The binder covers a mixed surface on the beta subunit of biphenyl dioxygenase: a loop running into a short strand, the helix that follows it, and a small helical patch near the C-terminus. The binder itself is a 67-residue minibinder that meets this surface with two helices. All structures and binding outcomes here are computed predictions, not experimental measurements.

Target sequence: MSTVLQQDAEAQLAALLLLKSVEQFYYQQSDMLDARDYEGWLATLDERIRYWMPLARNVQSRSLAEEYTRPQQDAAWFDEGMETLRLRVEQFRTGMHWAEEPVSRVSHLVTNVRIVETREDGEGRRRVQARSRFLVYQNRLETETALFVGKRDDTLIETAGGWKVRQRSIFLDQSVLLGKALTVFF

Starting binder: SRRAHYRRLLRQALREQRRYYRFNARAYERIIRDGDGSAEVRRMLRVFRGLARYLDRQIAKELRAAA

The two are predicted to dock like this:
Amino acid sequence: MSTVLQQDAEAQLAALLLLKSVEQFYYQQSDMLDARDYEGWLATLDERIRYWMPLARNVQSRSLAEEYTRPQQDAAWFDEGMETLRLRVEQFRTGMHWAEEPVSRVSHLVTNVRIVETREDGEGRRRVQARSRFLVYQNRLETETALFVGKRDDTLIETAGGWKVRQRSIFLDQSVLLGKALTVFF
Amino acid sequence: SRRAHYRRLLRQALREQRRYYRFNARAYERIIRDGDGSAEVRRMLRVFRGLARYLDRQIAKELRAAA
């Protein structure tokens, strides 16, 4: 095999392995959320995370960097850091709600994962820009269901323990009532 | 306009959620006043106060964006 063909094959394999590792990370997050392992899920987030879900907007047509940038003054369904995310997780541990909650069946499906950009930060860690689509199904009691469909744009940081989410931007493809959206994580 | 409509819905939802968090904070304050100052009760009070303060910030951002 020529050196050029072998180098092409190695590059293709490296790209596939990178994509697969990000997919597996997303599936692990989905498993944690579906199992209500919120502490495990929080551990997959970088301490400096920005977790942002704006109002619905027009169809994407420009660069990924423009889609990830959010003006600090704009309102959003979520614009949270780790402090707020911990508080949201902790509210589910109240004796009034946590122990009494009727079983809510949740499924997080993540698909169409694409690596858009890979680079190293100033500390030698790889940074990956990844896009994915999601479908989150929630069934509460016999008659109450909710379906959340949309897209995520993530900045992922590679660590010794695996990937961590440094930024997650969430774009719902539907109108949503905040109360229902607050009962799940994306 | 449609955007103005969605902004009104967002404001309403944020205020309703803040009311919920404030209501729960007041409920835990009453439990403490009635003699149950356990670590769990105090933790839950801090959680709901923290979430209410978060929504104060989000609502302020919405009002600035609407001006």

Binder helix 1 rests against target L55, A75, W77 and L182, while helix 2 runs along the target from T94 back to Q73. Each mutant is built on the incumbent, the best design so far, which is initially the starting binder.

## Mutant 1: R57Q

Binder R57, in helix 2, only grazes target T84. The prediction for R57Q is no gain and no loss, so the incumbent stays. Q57 makes no steady target contact, though elsewhere binder A27 and I31 now meet target W98 and M96, respectively. The arginine's charge seems to contribute little.

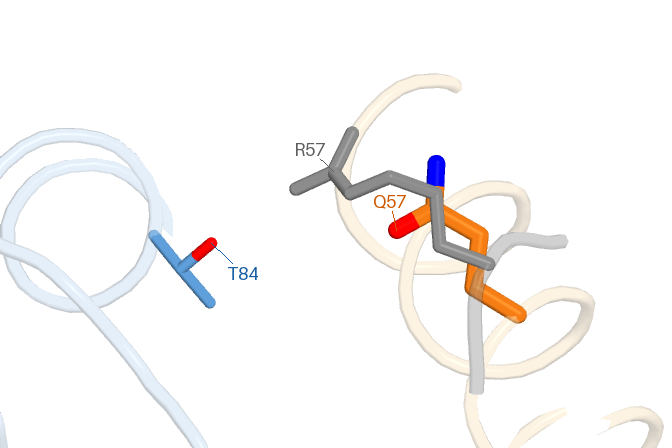
R57Q beside target T84, with the old side chain in gray, the new one in orange and target residues in blue. Dashes in these pictures mark polar contacts in a single prediction; only those that persist from model to model count as bonds in the text.

## Mutant 2: L10I and Q17L

Both substitutions lie in helix 1, where L10 sits against target L55, A75 and W77, and Q17 against target L182. Compared with the incumbent, this mutant shows a loss of predicted affinity. It cannot be placed reliably on the target. Isoleucine's branch near the backbone may fit poorly, or glutamine's polar end may be missed; the two effects cannot be separated.

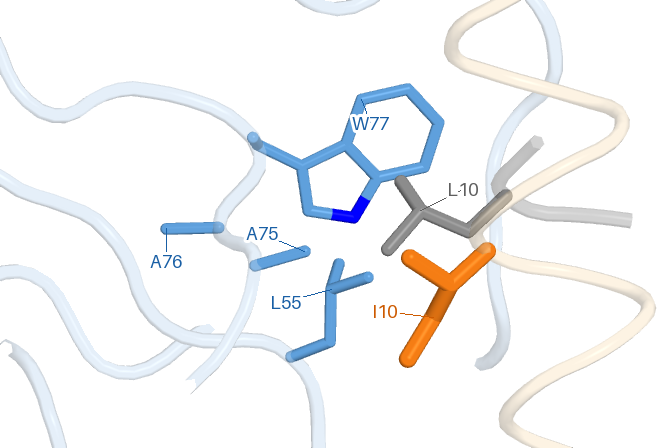
L10I with target L55, A75, A76 and W77.

## Mutant 3: R57Y

R57Y puts an aromatic ring where the binder's arginine brushes target T84. In modelled binding, the advantage goes to the incumbent. No dependable pose emerges. Since glutamine is tolerated here, the ring's rigid bulk is a likelier cause than the lost charge.

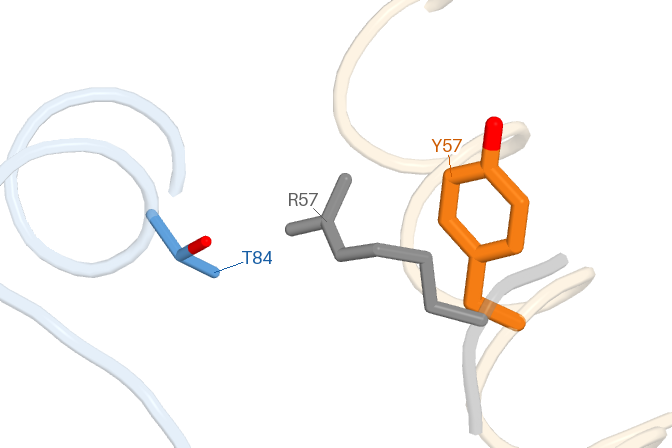
R57Y with target T84.

## Mutant 4: V47L

V47, in binder helix 2, nestles among L87, E90 and Q91 of the target helix. The V47L mutant is expected to bind worse. Its placement is uncertain, so no new contacts can be read. Plausibly, the space between the helices suits valine and is too tight for the longer leucine.

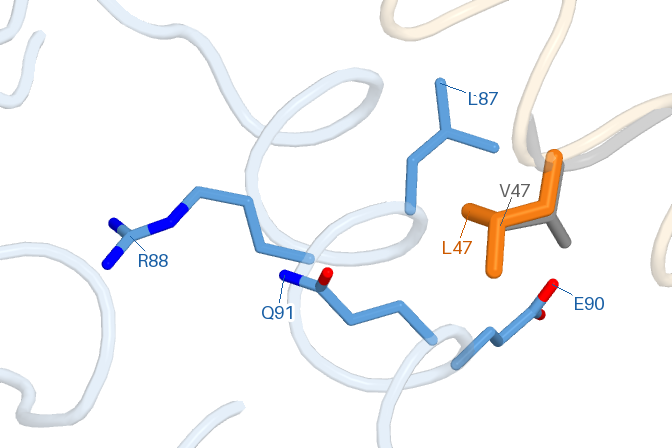
V47L laid onto the incumbent's pose, with target L87, R88, E90 and Q91.

## Mutant 5: N24Q

N24, in binder helix 1, makes only glancing contact with target M96. N24Q is a keeper: it is predicted to bind better and becomes the incumbent. Q24 has no steady target contact, so the interface does not explain the gain. Glutamine favors helices more than asparagine does and may stabilize helix 1.

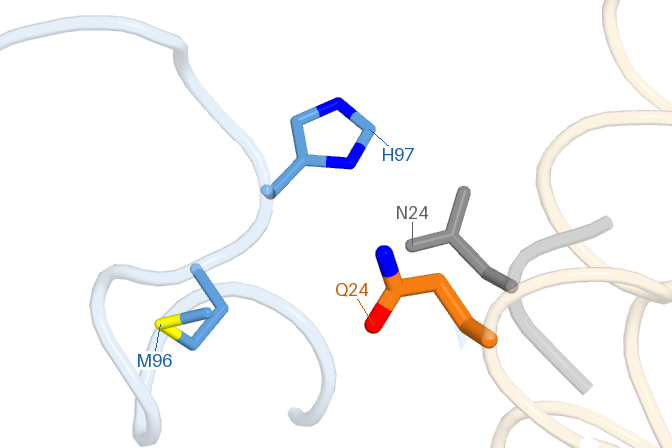
N24Q with target M96 and H97.

## Mutant 6: Y6V and G50Y

Binder Y6, in helix 1, lies against target L55 and S175, while G50, in helix 2, just reaches target L87. Relative to the incumbent, the binder carrying Y6V and G50Y loses computed affinity.

The pose shifts. Y50 hydrogen-bonds to target E80 and leans on T84 and L87, but V6 merely skims target N58. Binder L9 and L14 gain packing, whereas L10 loses target A75 and A76, R3 loses a salt bridge to target D74, and R7 approaches the like-charged target R57. These costs may outweigh the new contacts.

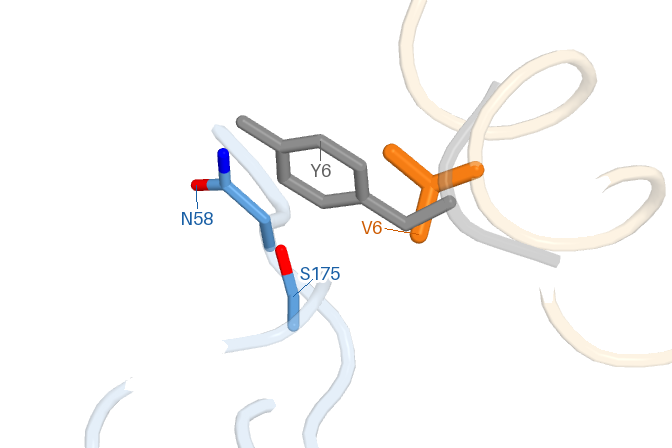
Y6V with target N58 and S175, the old binder laid onto the new pose.

## Mutant 7: F48Y

F48, in binder helix 2, rests on target Q91, and F48Y adds a hydroxyl to its ring. In predicted binding, the advantage goes to the mutant, which becomes the incumbent and carries N24Q along. Y48 rests on the same Q91, with no new contact to explain the gain. A ring with a polar edge may suit this polar neighbor better.

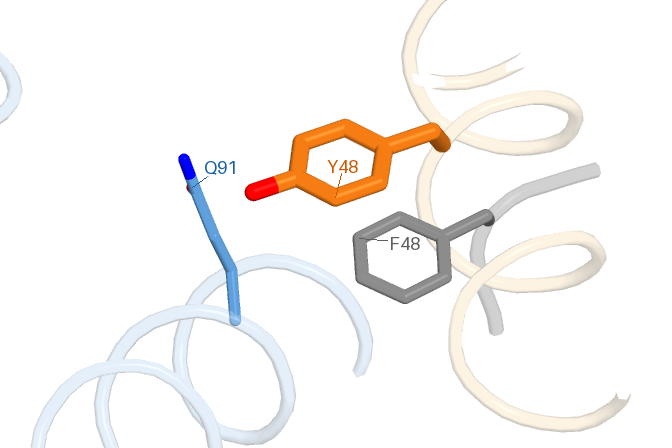
F48Y with target Q91.

## Mutant 8: R2K

R2, at the start of binder helix 1, lightly touches target N58. The R2K mutant is predicted to bind far worse. K2 holds no steady contact, and binder A13 loses its packing against target L178. Helix 1 may sit less well, but these small changes hardly account for so large a loss.

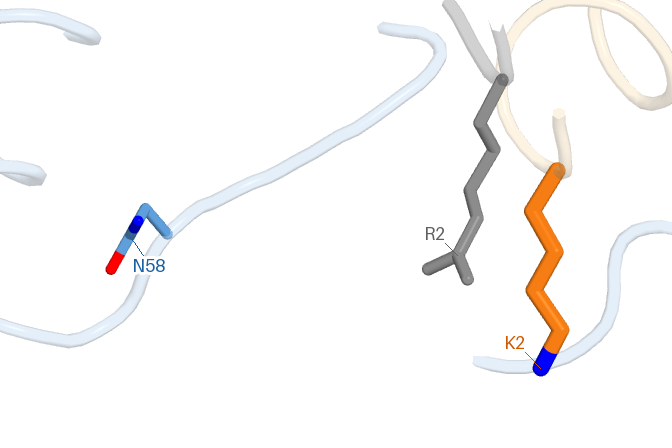
R2K with target N58.

## Mutant 9: V47L and E62I

In binder helix 2, V47 contacts target L87, E90 and Q91, and E62 grazes target A75. The double mutant is one to drop, with far worse modelled binding. It has no reliable pose. V47L is unfavorable alone in mutant 4, so crowding there is a reasonable suspect, but the share due to E62I is unknown.

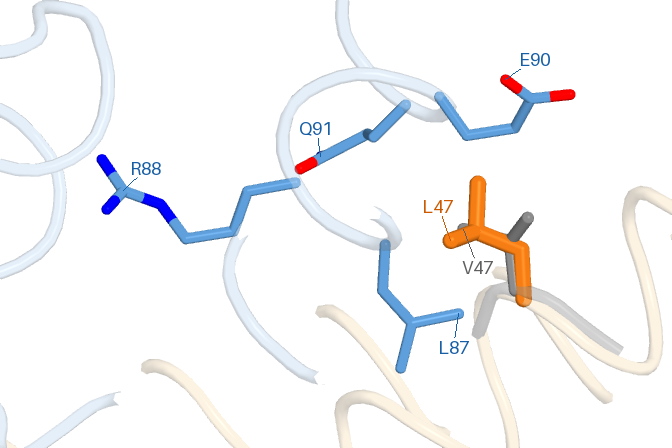
V47L laid onto the incumbent's pose, among target L87, R88, E90 and Q91.

## Mutant 10: Y28F and V47Q

Binder Y28, in helix 1, has no steady target contact, while V47 sits among target L87, E90 and Q91. Against the incumbent, the binder carrying Y28F and V47Q shows a large loss of predicted affinity. It adopts a different pose, with F28 on target L87 and Q47 packing against and hydrogen-bonding to target D79. A longer, polar residue may not fit valine's site, though neither substitution is isolated.

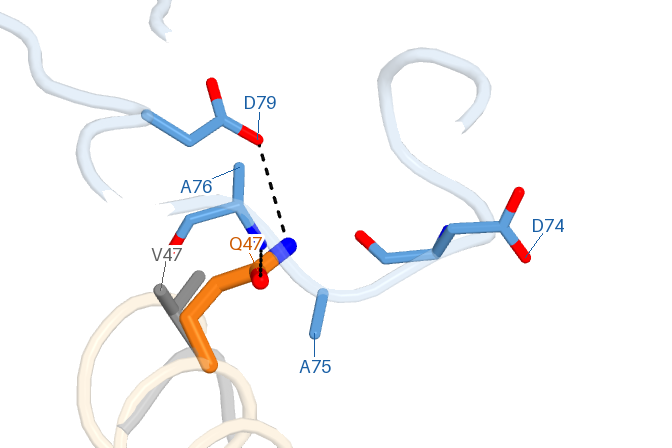
V47Q with target D74, A75, A76 and D79, the old binder laid onto the new pose.

## Mutant 11: Q17F

Q17, in binder helix 1, lies against target L182. Between Q17F and the incumbent, computed binding favors the incumbent by a wide margin. The mutant cannot be positioned with confidence. A neighboring leucine might seem to invite a hydrophobic partner, but this result and the Q17L-containing mutant both fit a preference for a flexible side chain with a polar tip.

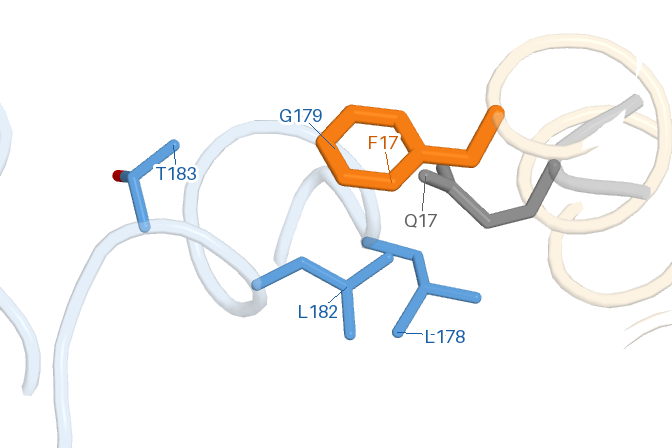
Q17F with target L178, G179, L182 and T183.

## Mutant 12: K61R

K61, in binder helix 2, forms a salt bridge with target D79. The K61R mutant is expected to bind far worse. Yet R61 keeps the bridge, binder Y21 gains a hydrogen bond to target Q91, binder Q58 gains one to the backbone of target A76, and binder L51 meets target R88. The contacts leave the loss unexplained.

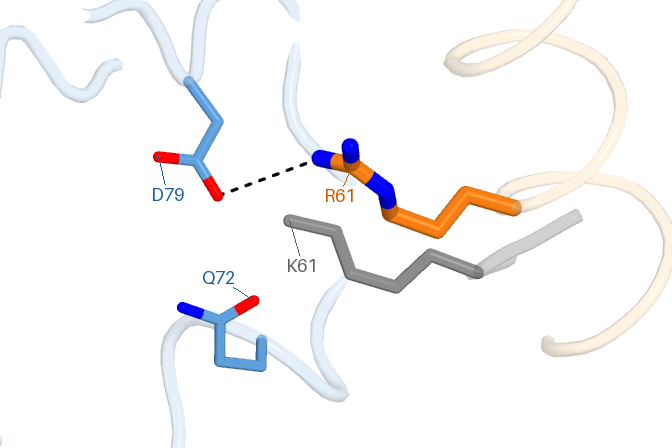
K61R with target Q72 and D79.

## Mutant 13: Y21F

Y21, in binder helix 1, brushes target Q91 and L182. Y21F, which removes its hydroxyl, is predicted to bind worse and is dropped. F21 only skims target R88; binder Y6 gains packing on target V176, while binder A13 loses target L178. The hydroxyl may help seat helix 1 beside the polar target Q91.

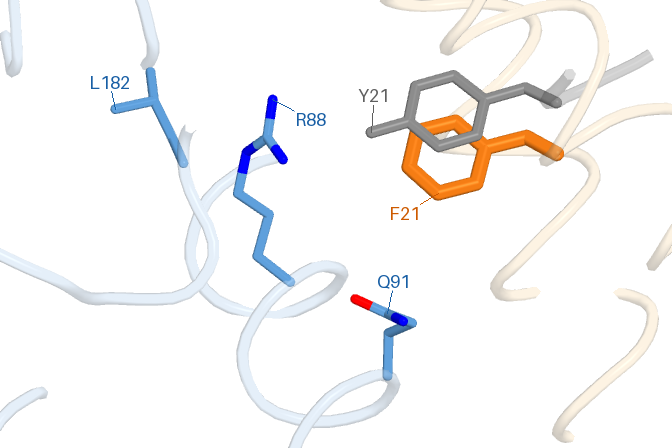
Y21F with target R88, Q91 and L182.

## Mutant 14: M44E

M44, in binder helix 2, leans on target T94. Compared with the incumbent, the M44E binder shows a steep fall in modelled affinity. No trustworthy pose is found. Glutamate likely gives up nonpolar packing and brings a charge that is costly to shield from water.

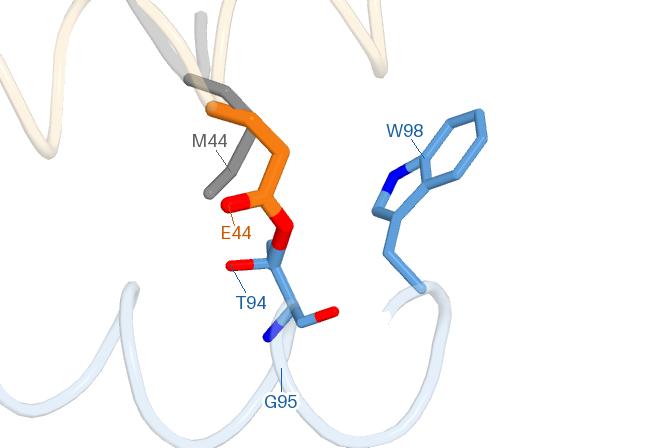
M44E with target T94, G95 and W98.

## Mutant 15: Y28W

Y28W enlarges a ring in binder helix 1 that makes no lasting contact with the target. In predicted binding, the incumbent holds a large advantage. W28 makes no lasting contact either, so the interface offers no explanation. The larger ring might disturb how the binder's own helices fit together.

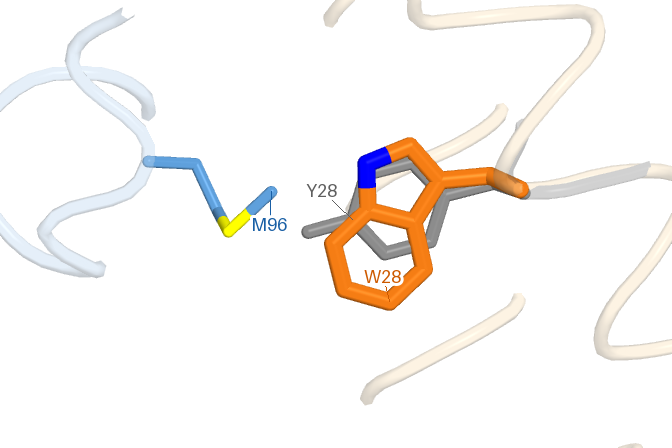
Y28W with target M96, the old binder laid onto the new pose.

## Mutant 16: A13I and L51V

Binder A13, in helix 1, sits against target L178, and L51, in helix 2, against target L87. With A13I and L51V, the binder is expected to bind far worse. Its pose is unresolved. Isoleucine may crowd one site and valine fall short of the other, and both favor helices less than the residues they replace. Either or both could be responsible.

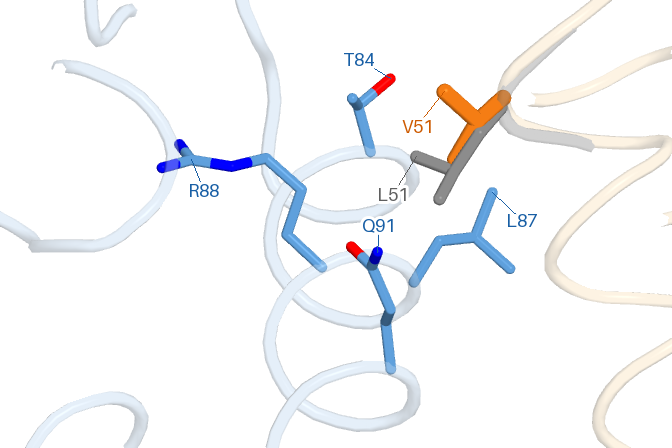
L51V laid onto the incumbent's pose, with target T84, L87, R88 and Q91.

## Mutant 17: R3E and Q58M

In the incumbent, R3 in helix 1 has no steady target contact, and Q58 in helix 2 only grazes target A76, F78 and D79. The mutant with R3E and Q58M is a keeper, predicted to bind better, and becomes the incumbent. E3 likewise has no steady contact, but M58 now packs against all three target residues. Methionine's flexible, nonpolar chain plausibly fits this patch better, although the charge reversal at position 3 may also contribute and neither is tested alone.

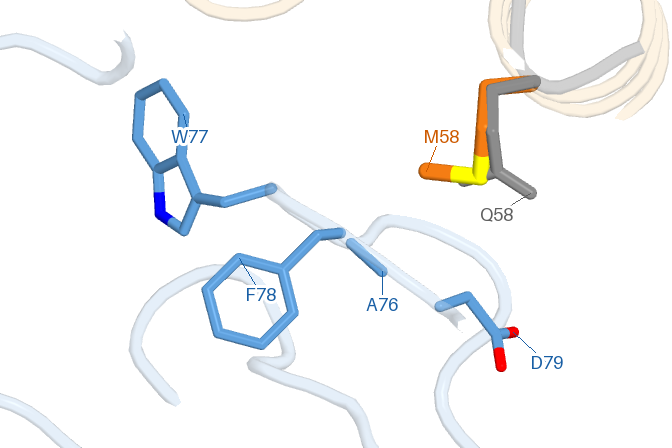
Q58M with target A76, W77, F78 and D79.

## Mutant 18: Y54W

Y54, in binder helix 2, hydrogen-bonds to the backbone of target D79 and lies against D79, E80 and T84. Relative to the incumbent, Y54W brings a large loss of predicted affinity. The mutant has no dependable placement. Tryptophan is bulkier and lacks the hydroxyl, so it probably cannot reproduce tyrosine's combination of fit and hydrogen bond.

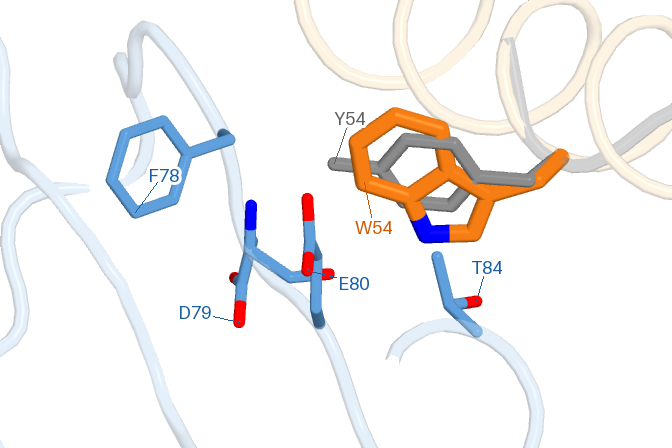
Y54W laid onto the incumbent's pose, with target F78, D79, E80 and T84.

## The best design

The best design is mutant 17, carrying R3E, N24Q, F48Y and Q58M. It is predicted to bind far better than the starting binder, and its interface is modelled with confidence.

Final binder: SREAHYRRLLRQALREQRRYYRFQARAYERIIRDGDGSAEVRRMLRVYRGLARYLDRMIAKELRAAA

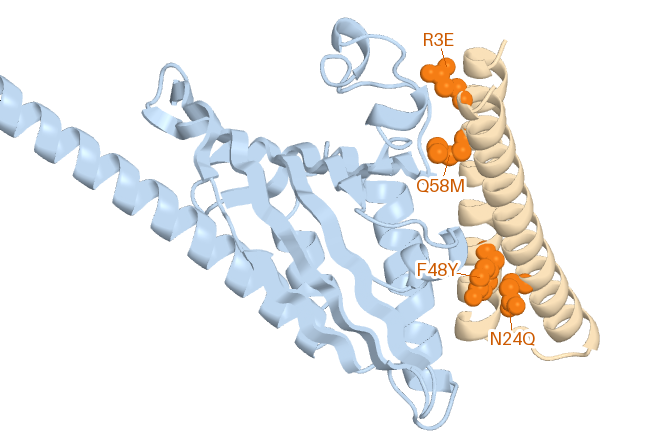
The whole final complex, with the target in pale blue, the binder in pale orange and side chains that differ from the start as orange spheres.

## What this target wants

The predictions favor a binder whose helix 2 lays closely sized side chains along the target helix: nonpolar M44 on target T94, compact V47 among target L87, E90 and Q91, and L51 on target L87 and Q91. At binder position 48, tyrosine is preferred to phenylalanine. Along the target strand, they favor Y54 with its hydrogen bond to the backbone of target D79, M58 (tested only with R3E) over target A76, F78 and D79, and lysine rather than arginine at 61 for the salt bridge to D79. Binder R43 also pairs with target E90, though it is untested, and R43 and K61 lie near the like charges of target R93 and R50, respectively.

On helix 1, the favored design keeps L10 on target A75 to W77, small A13 against target W77 and L178, and polar Q17 on target L182. Positions with little target contact matter too: the predictions prefer arginine at 2, glutamine at 24 and tyrosine at 21 and 28.

They argue against longer side chains at 47, a negative charge at 44, new aromatic rings at 17 or 57, and tryptophan at 28 or 54. Even a conservative substitution, or one that adds contacts, can weaken predicted binding to this surface.